Redesigning a nanobody against Metallibacterium acetolactate synthase

The surface this nanobody covers has two parts, an exposed beta strand and the face of a helix lying beside it. They belong to acetolactate synthase from Metallibacterium, and the sequence used here may be just one domain of the protein.

Target sequence: MIQRLHVTLLDVEGALQRLLGTAERRGFHVLQLHAEVGAGAVCTVALTLEGARDAELLRRQLERLHEVREVSLAPE

Starting nanobody: QVQLQESGGGLVQAGGSLRLSCTTSGRTSSIQVMSWFRQAPGEEREFVGAIFLRFGFAYYADSVKGRFTISRDNAKNTFYLQMNSLKTEDTAVYYCAAGVSFEISISASAYDYWGQGTQVTVSS

Every structure and outcome below is a computed prediction, untested by experiment. Residues are numbered sequentially along each chain, with no antibody numbering scheme.

In the starting model, the nanobody's CDR3 runs along the target strand, making backbone hydrogen bonds with Leu31, Leu33 and Ala35. CDR2 lays aromatic side chains across that strand and the target helix, which contributes Leu16, Gln17, Leu20 and Glu24. Each variant is built on the running best, initially this starting design, and compared with it.

1. R54L, F57H and I104Q are made together. In CDR2, Arg54 rests against target Val37 and Phe57 covers target Leu16, Gln17 and Leu20, while Ile104 in CDR3 pairs its backbone with target Leu33. The calculation strongly disfavors the variant, which cannot be placed reliably on the target. Lost hydrophobic packing may contribute, but the three replacements cannot be judged separately.

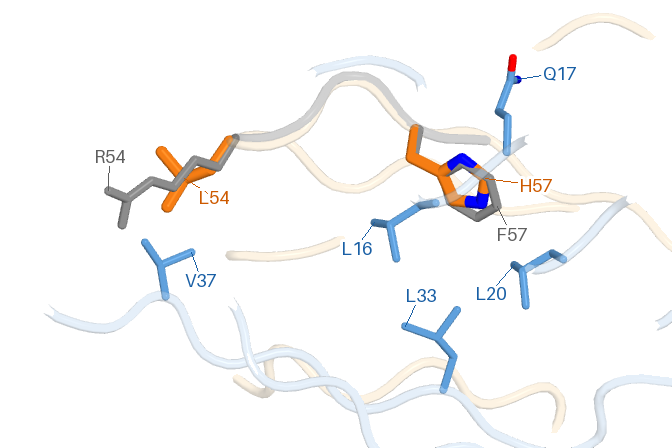
F57H and R54L, laid onto the earlier design's pose, with old side chains gray, new ones orange and target Leu16, Gln17, Leu20, Leu33 and Val37 blue. Throughout, dashed lines are the polar contacts of just the one model drawn; only those that persist from model to model count as bonds in the text.

2. Y59I replaces a CDR2 tyrosine that touches target Leu20, Glu24 and Val30 and hydrogen bonds to Glu24 and the Val30 backbone. The prediction is essentially unchanged, and Tyr59 stays. Isoleucine only grazes Leu20 and Val30, which suggests that the tyrosine's hydrogen bonds add little overall.

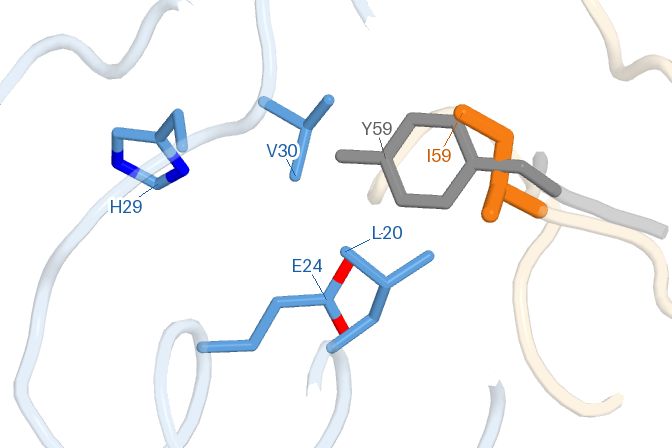
Y59I with target Leu20, Glu24, His29 and Val30.

3. F57S puts a small polar side chain where the ring covers Leu16, Gln17 and Leu20 of the target helix. It comes out far behind in the prediction, with no dependable binding mode. Serine probably cannot shield the two leucines from water as a broad hydrophobic ring does.

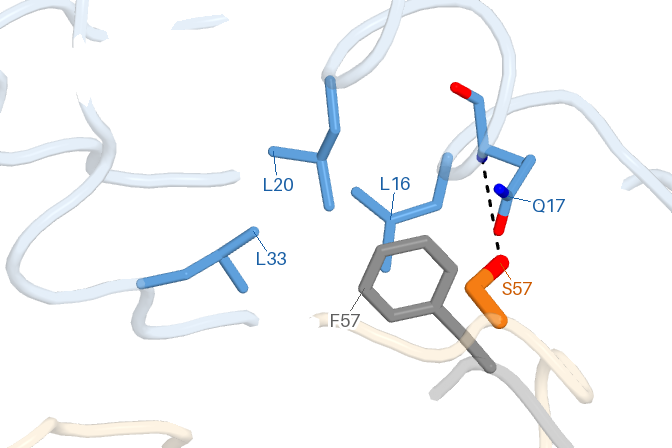
F57S with target Leu16, Gln17, Leu20 and Leu33.

4. F102K changes a CDR3 residue that lies against target Ala35 and hydrogen bonds through its backbone to target His34 and Ala35. The variant is favored by the calculation and becomes the running best. Lysine keeps both hydrogen bonds, lies along target Glu36 and forms a salt bridge with it, while binder Phe57 picks up target Leu33. The likely gain is a positive charge within reach of the strand's acidic side chain.

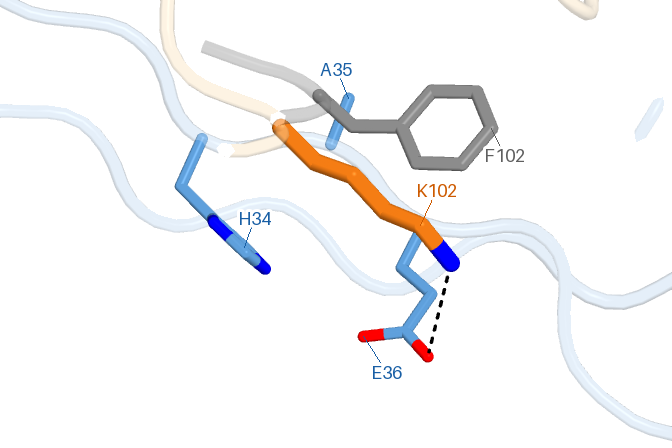
F102K with target His34, Ala35 and Glu36.

5. F57A, K102H and I104Q alter the ring covering the target helix and Leu33, the lysine paired with target Glu36, and the isoleucine bonded to the target Leu33 backbone. This combination falls far behind in the prediction. No trustworthy complex emerges. Judging by F57S, losing the ring could be enough, though the other replacements may also hurt.

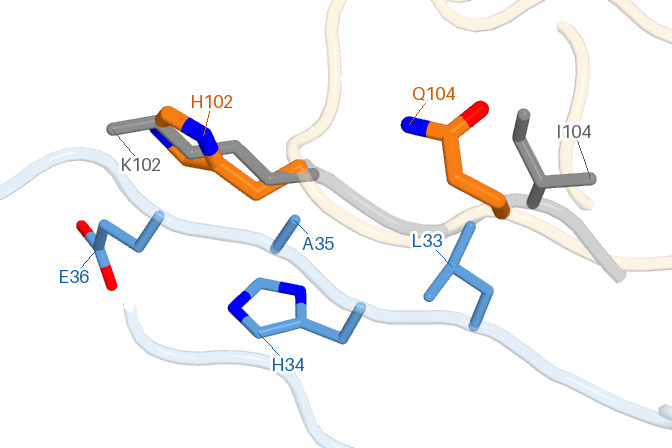
K102H and I104Q with target Leu33, His34, Ala35 and Glu36.

6. Y59L acts on a tyrosine that now contacts target Leu20, Glu24 and Val30, with a hydrogen bond to Glu24. The variant comes out about level and is not kept. Leucine holds on to Val30, and binder Phe55 and Ser105 gain contact with target Cys43 and Gln32, respectively. As with isoleucine, a medium hydrophobic side chain seems sufficient.

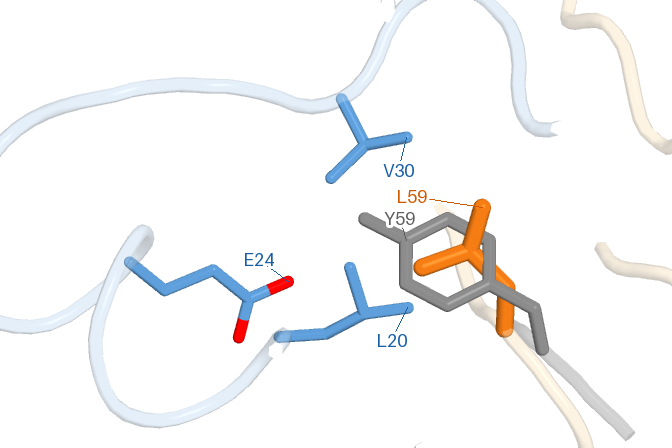
Y59L with target Leu20, Glu24 and Val30.

7. Y59R puts a positive charge in place of the same tyrosine, beside target Leu20, Glu24 and Val30. The calculation disfavors it. Yet arginine forms a salt bridge with Glu24, touches Val30 and hydrogen bonds to its backbone. The contacts alone do not explain the result, since leucine also gives up Leu20. Perhaps stripping water from a charge in this partly hydrophobic spot costs more than the salt bridge returns.

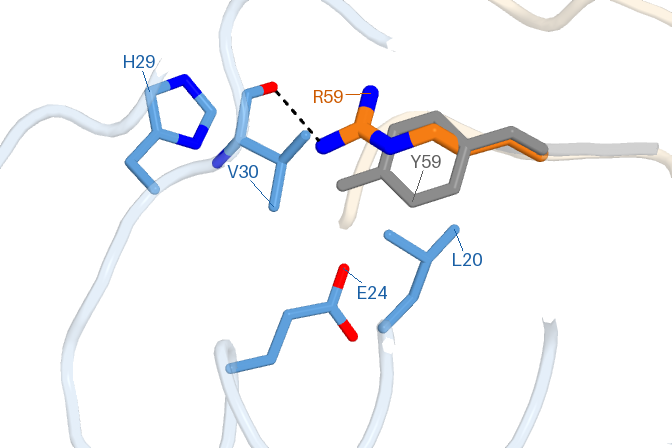
Y59R with target Leu20, Glu24, His29 and Val30.

8. F55W enlarges a CDR2 ring that sits against target Leu16, Ala35 and Val37. The prediction hardly moves, so the running best stands. Tryptophan keeps those partners, reaches target Cys43 and hydrogen bonds to target Asp11, which also gains a salt bridge with binder Arg54. Binder Tyr59 trades packing against target Leu20 for a bond to the Val30 backbone. Extra contacts evidently need not improve a design.

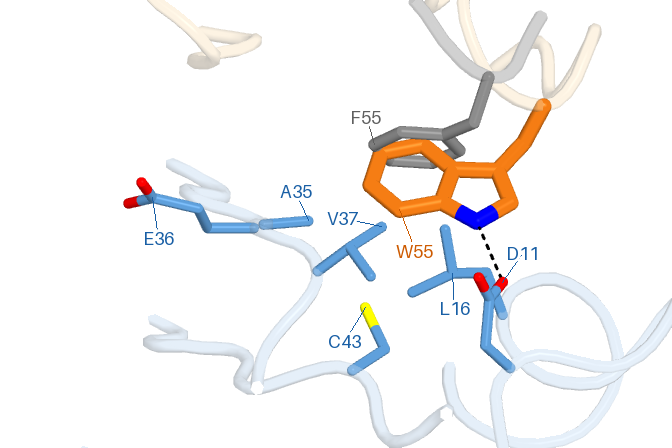
F55W with target Asp11, Leu16, Ala35, Glu36, Val37 and Cys43.

9. S105L adds bulk to a CDR3 serine that only brushes target Leu31 and Gln32. It is heavily disfavored by the calculation, and the nanobody's placement becomes uncertain. The serine lies between two residues whose backbones pair with the target strand, so a larger side chain may obstruct that close approach.

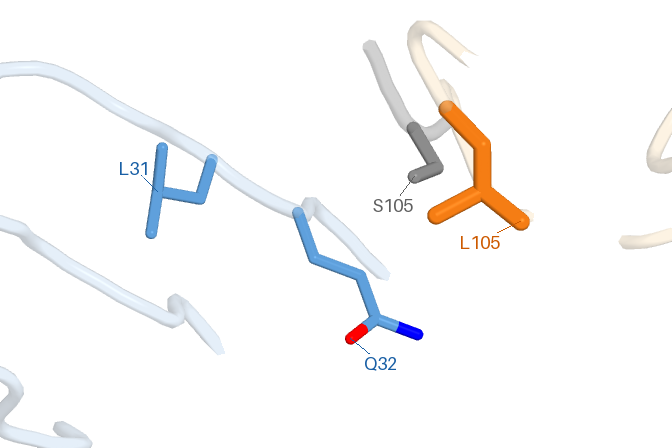
S105L with target Leu31 and Gln32.

10. F55L swaps the ring touching target Leu16, Ala35 and Val37 for a smaller aliphatic group. This variant comes out ahead in the prediction and is carried forward. Leucine keeps Ala35 and Val37 but leaves Leu16, and binder Phe57 loses target Leu33. These losses offer no obvious explanation, although leucine may simply fit more easily than either aromatic residue.

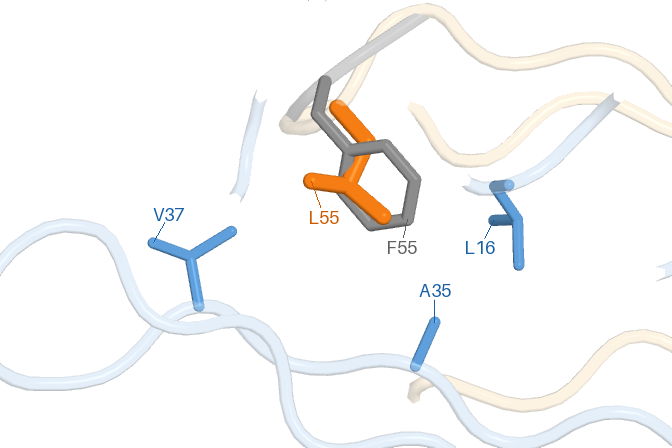
F55L with target Leu16, Ala35 and Val37.

11. L53V shortens a CDR2 residue with no consistent target contact. The calculation shows no real preference, and the running best is unchanged. Valine also stays clear of the target, while binder Leu55 loses its contacts with target Ala35 and Val37, hinting that these are not critical.

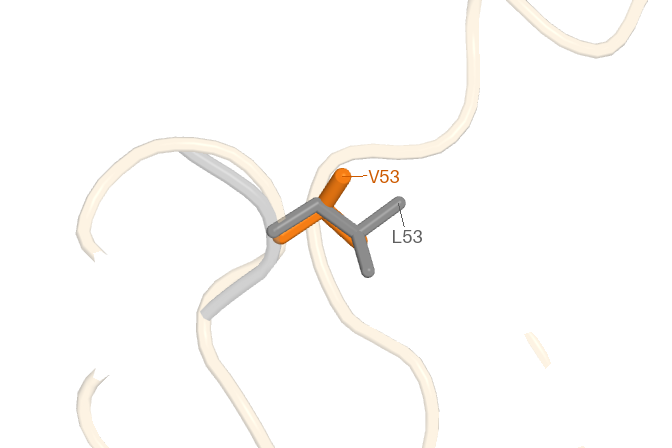
L53V, with no target residue close enough to draw.

12. F52V removes the CDR2 ring lying over target Leu33 and Ala35. The variant lands far behind in the prediction. Valine makes no lasting contact, and binder Lys102 loses its backbone hydrogen bonds to target His34 and Ala35. The ring therefore appears both to cover a hydrophobic patch and to help seat CDR3 on the strand.

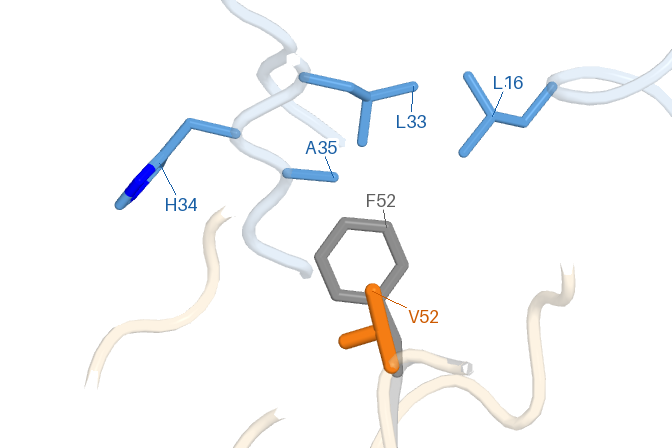
F52V with target Leu16, Leu33, His34 and Ala35.

13. A58S adds a hydroxyl to a CDR2 alanine in glancing contact with target Gln17. The predicted result is roughly a tie, and Ala58 remains. Serine touches Gln17 just as lightly, apparently finding no useful partner.

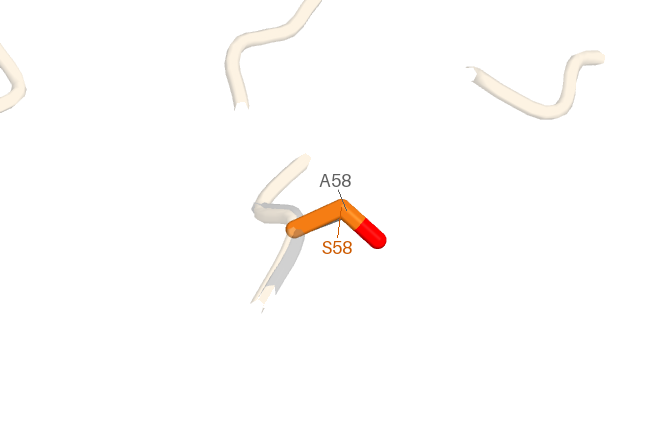
A58S, with no target residue near enough to show.

14. L53V, E103D and S107D are combined. Glu103 in CDR3 touches and hydrogen bonds to target Gln32, whereas binder Leu53 and Ser107 have no regular target partner. The calculation favors the variant, and all three replacements enter the running best. Asp103 hydrogen bonds to both Gln32 and His34 of the target and rests against His34, while Val53 and Asp107 stay off the interface. Binder Leu55 and Tyr59 lose target Ala35 and Val30, respectively. The shorter acid is a plausible cause, since L53V alone is neutral, but no variant separates E103D from S107D.

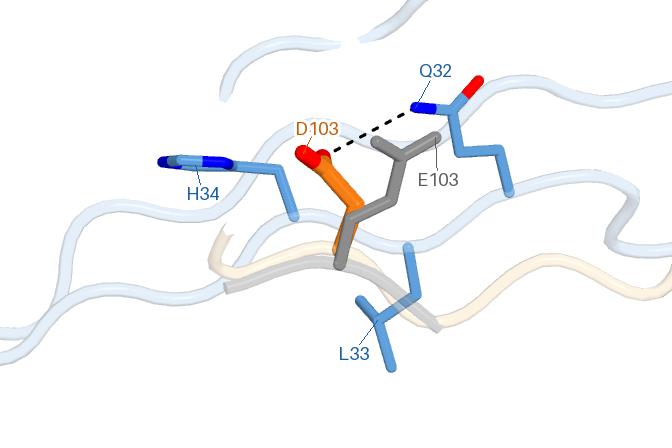
E103D with target Gln32, Leu33 and His34.

15. Y59F, K102V and S105I change the tyrosine hydrogen bonded to target Glu24, the lysine paired with target Glu36, and the serine skimming target Leu31 and Gln32. Together they are strongly disfavored by the calculation, leaving no convincing docked arrangement. Bulk at position 105 echoes S105L, and valine cannot form the salt bridge, so either or both could be responsible.

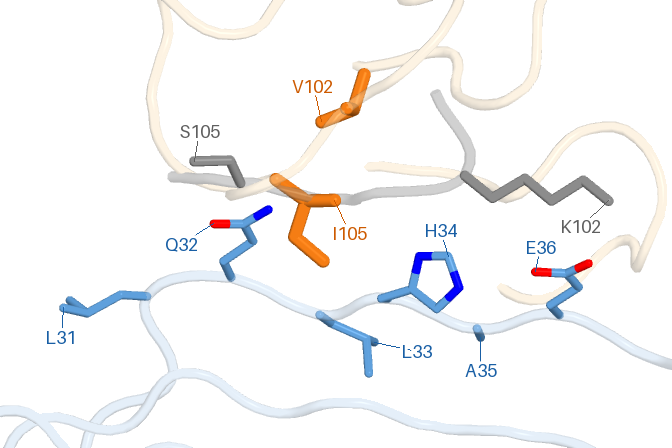
K102V and S105I, laid onto the earlier design's pose, with target Leu31 through Glu36.

16. D103G, I104L and D112K all fall in CDR3. Asp103 hydrogen bonds to target Gln32 and His34, Ile104 pairs with the target Leu33 backbone, and Asp112 has no persistent target contact. The variant comes out far behind in the prediction. Leu104 keeps the backbone bond and lies against Leu33, but Gly103 scarcely meets the target, and binder Lys102 loses its backbone bonds to target His34 and Ala35. Glycine's flexibility may loosen the strand pairing, though its effect is not isolated.

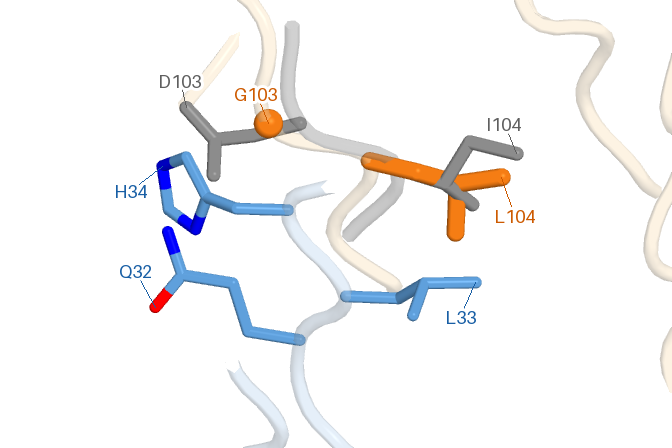
I104L and D103G with target Gln32, Leu33 and His34.

The best design overall is variant 14, which carries L53V, F55L, F102K, E103D and S107D. It comes out far ahead of the starting nanobody in the prediction, and its interface is modelled with confidence.

Final sequence: QVQLQESGGGLVQAGGSLRLSCTTSGRTSSIQVMSWFRQAPGEEREFVGAIFVRLGFAYYADSVKGRFTISRDNAKNTFYLQMNSLKTEDTAVYYCAAGVSKDISIDASAYDYWGQGTQVTVSS

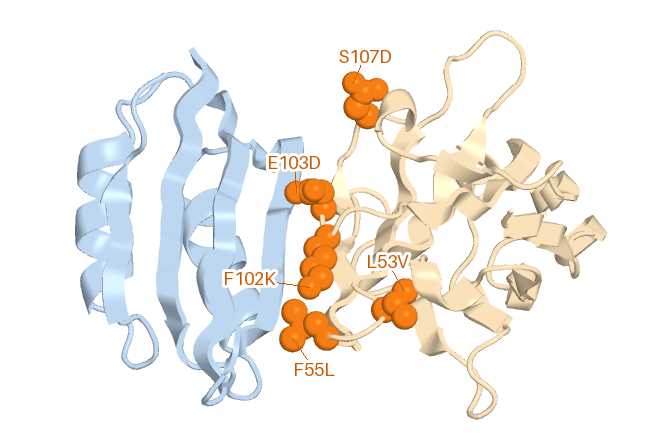
The whole final complex, target pale blue and binder pale orange, with side chains that differ from the start as orange spheres.

For this target, the predictions favor a binder that pairs with the exposed strand and covers the hydrophobic surface beside it. Binder positions 102, 104 and 106 supply backbone bonds to target Ala35, Leu33 and Leu31. Lysine at 102 complements target Glu36, and aspartate at 103 reaches target Gln32 and His34, although its benefit is seen only in combination. In CDR2, the calculation favors keeping large hydrophobic rings, with Phe52 over target Leu33 and Ala35 and Phe57 over the target helix.

Other binder positions allow more freedom. Leucine is preferred to phenylalanine at 55, where tryptophan adds nothing, and tyrosine, leucine and isoleucine fare about equally at 59. The predictions argue against shrinking Phe52 or Phe57, placing arginine at 59, adding bulk at Ser105 and, less certainly, introducing glycine into the stretch of CDR3 that pairs with the strand.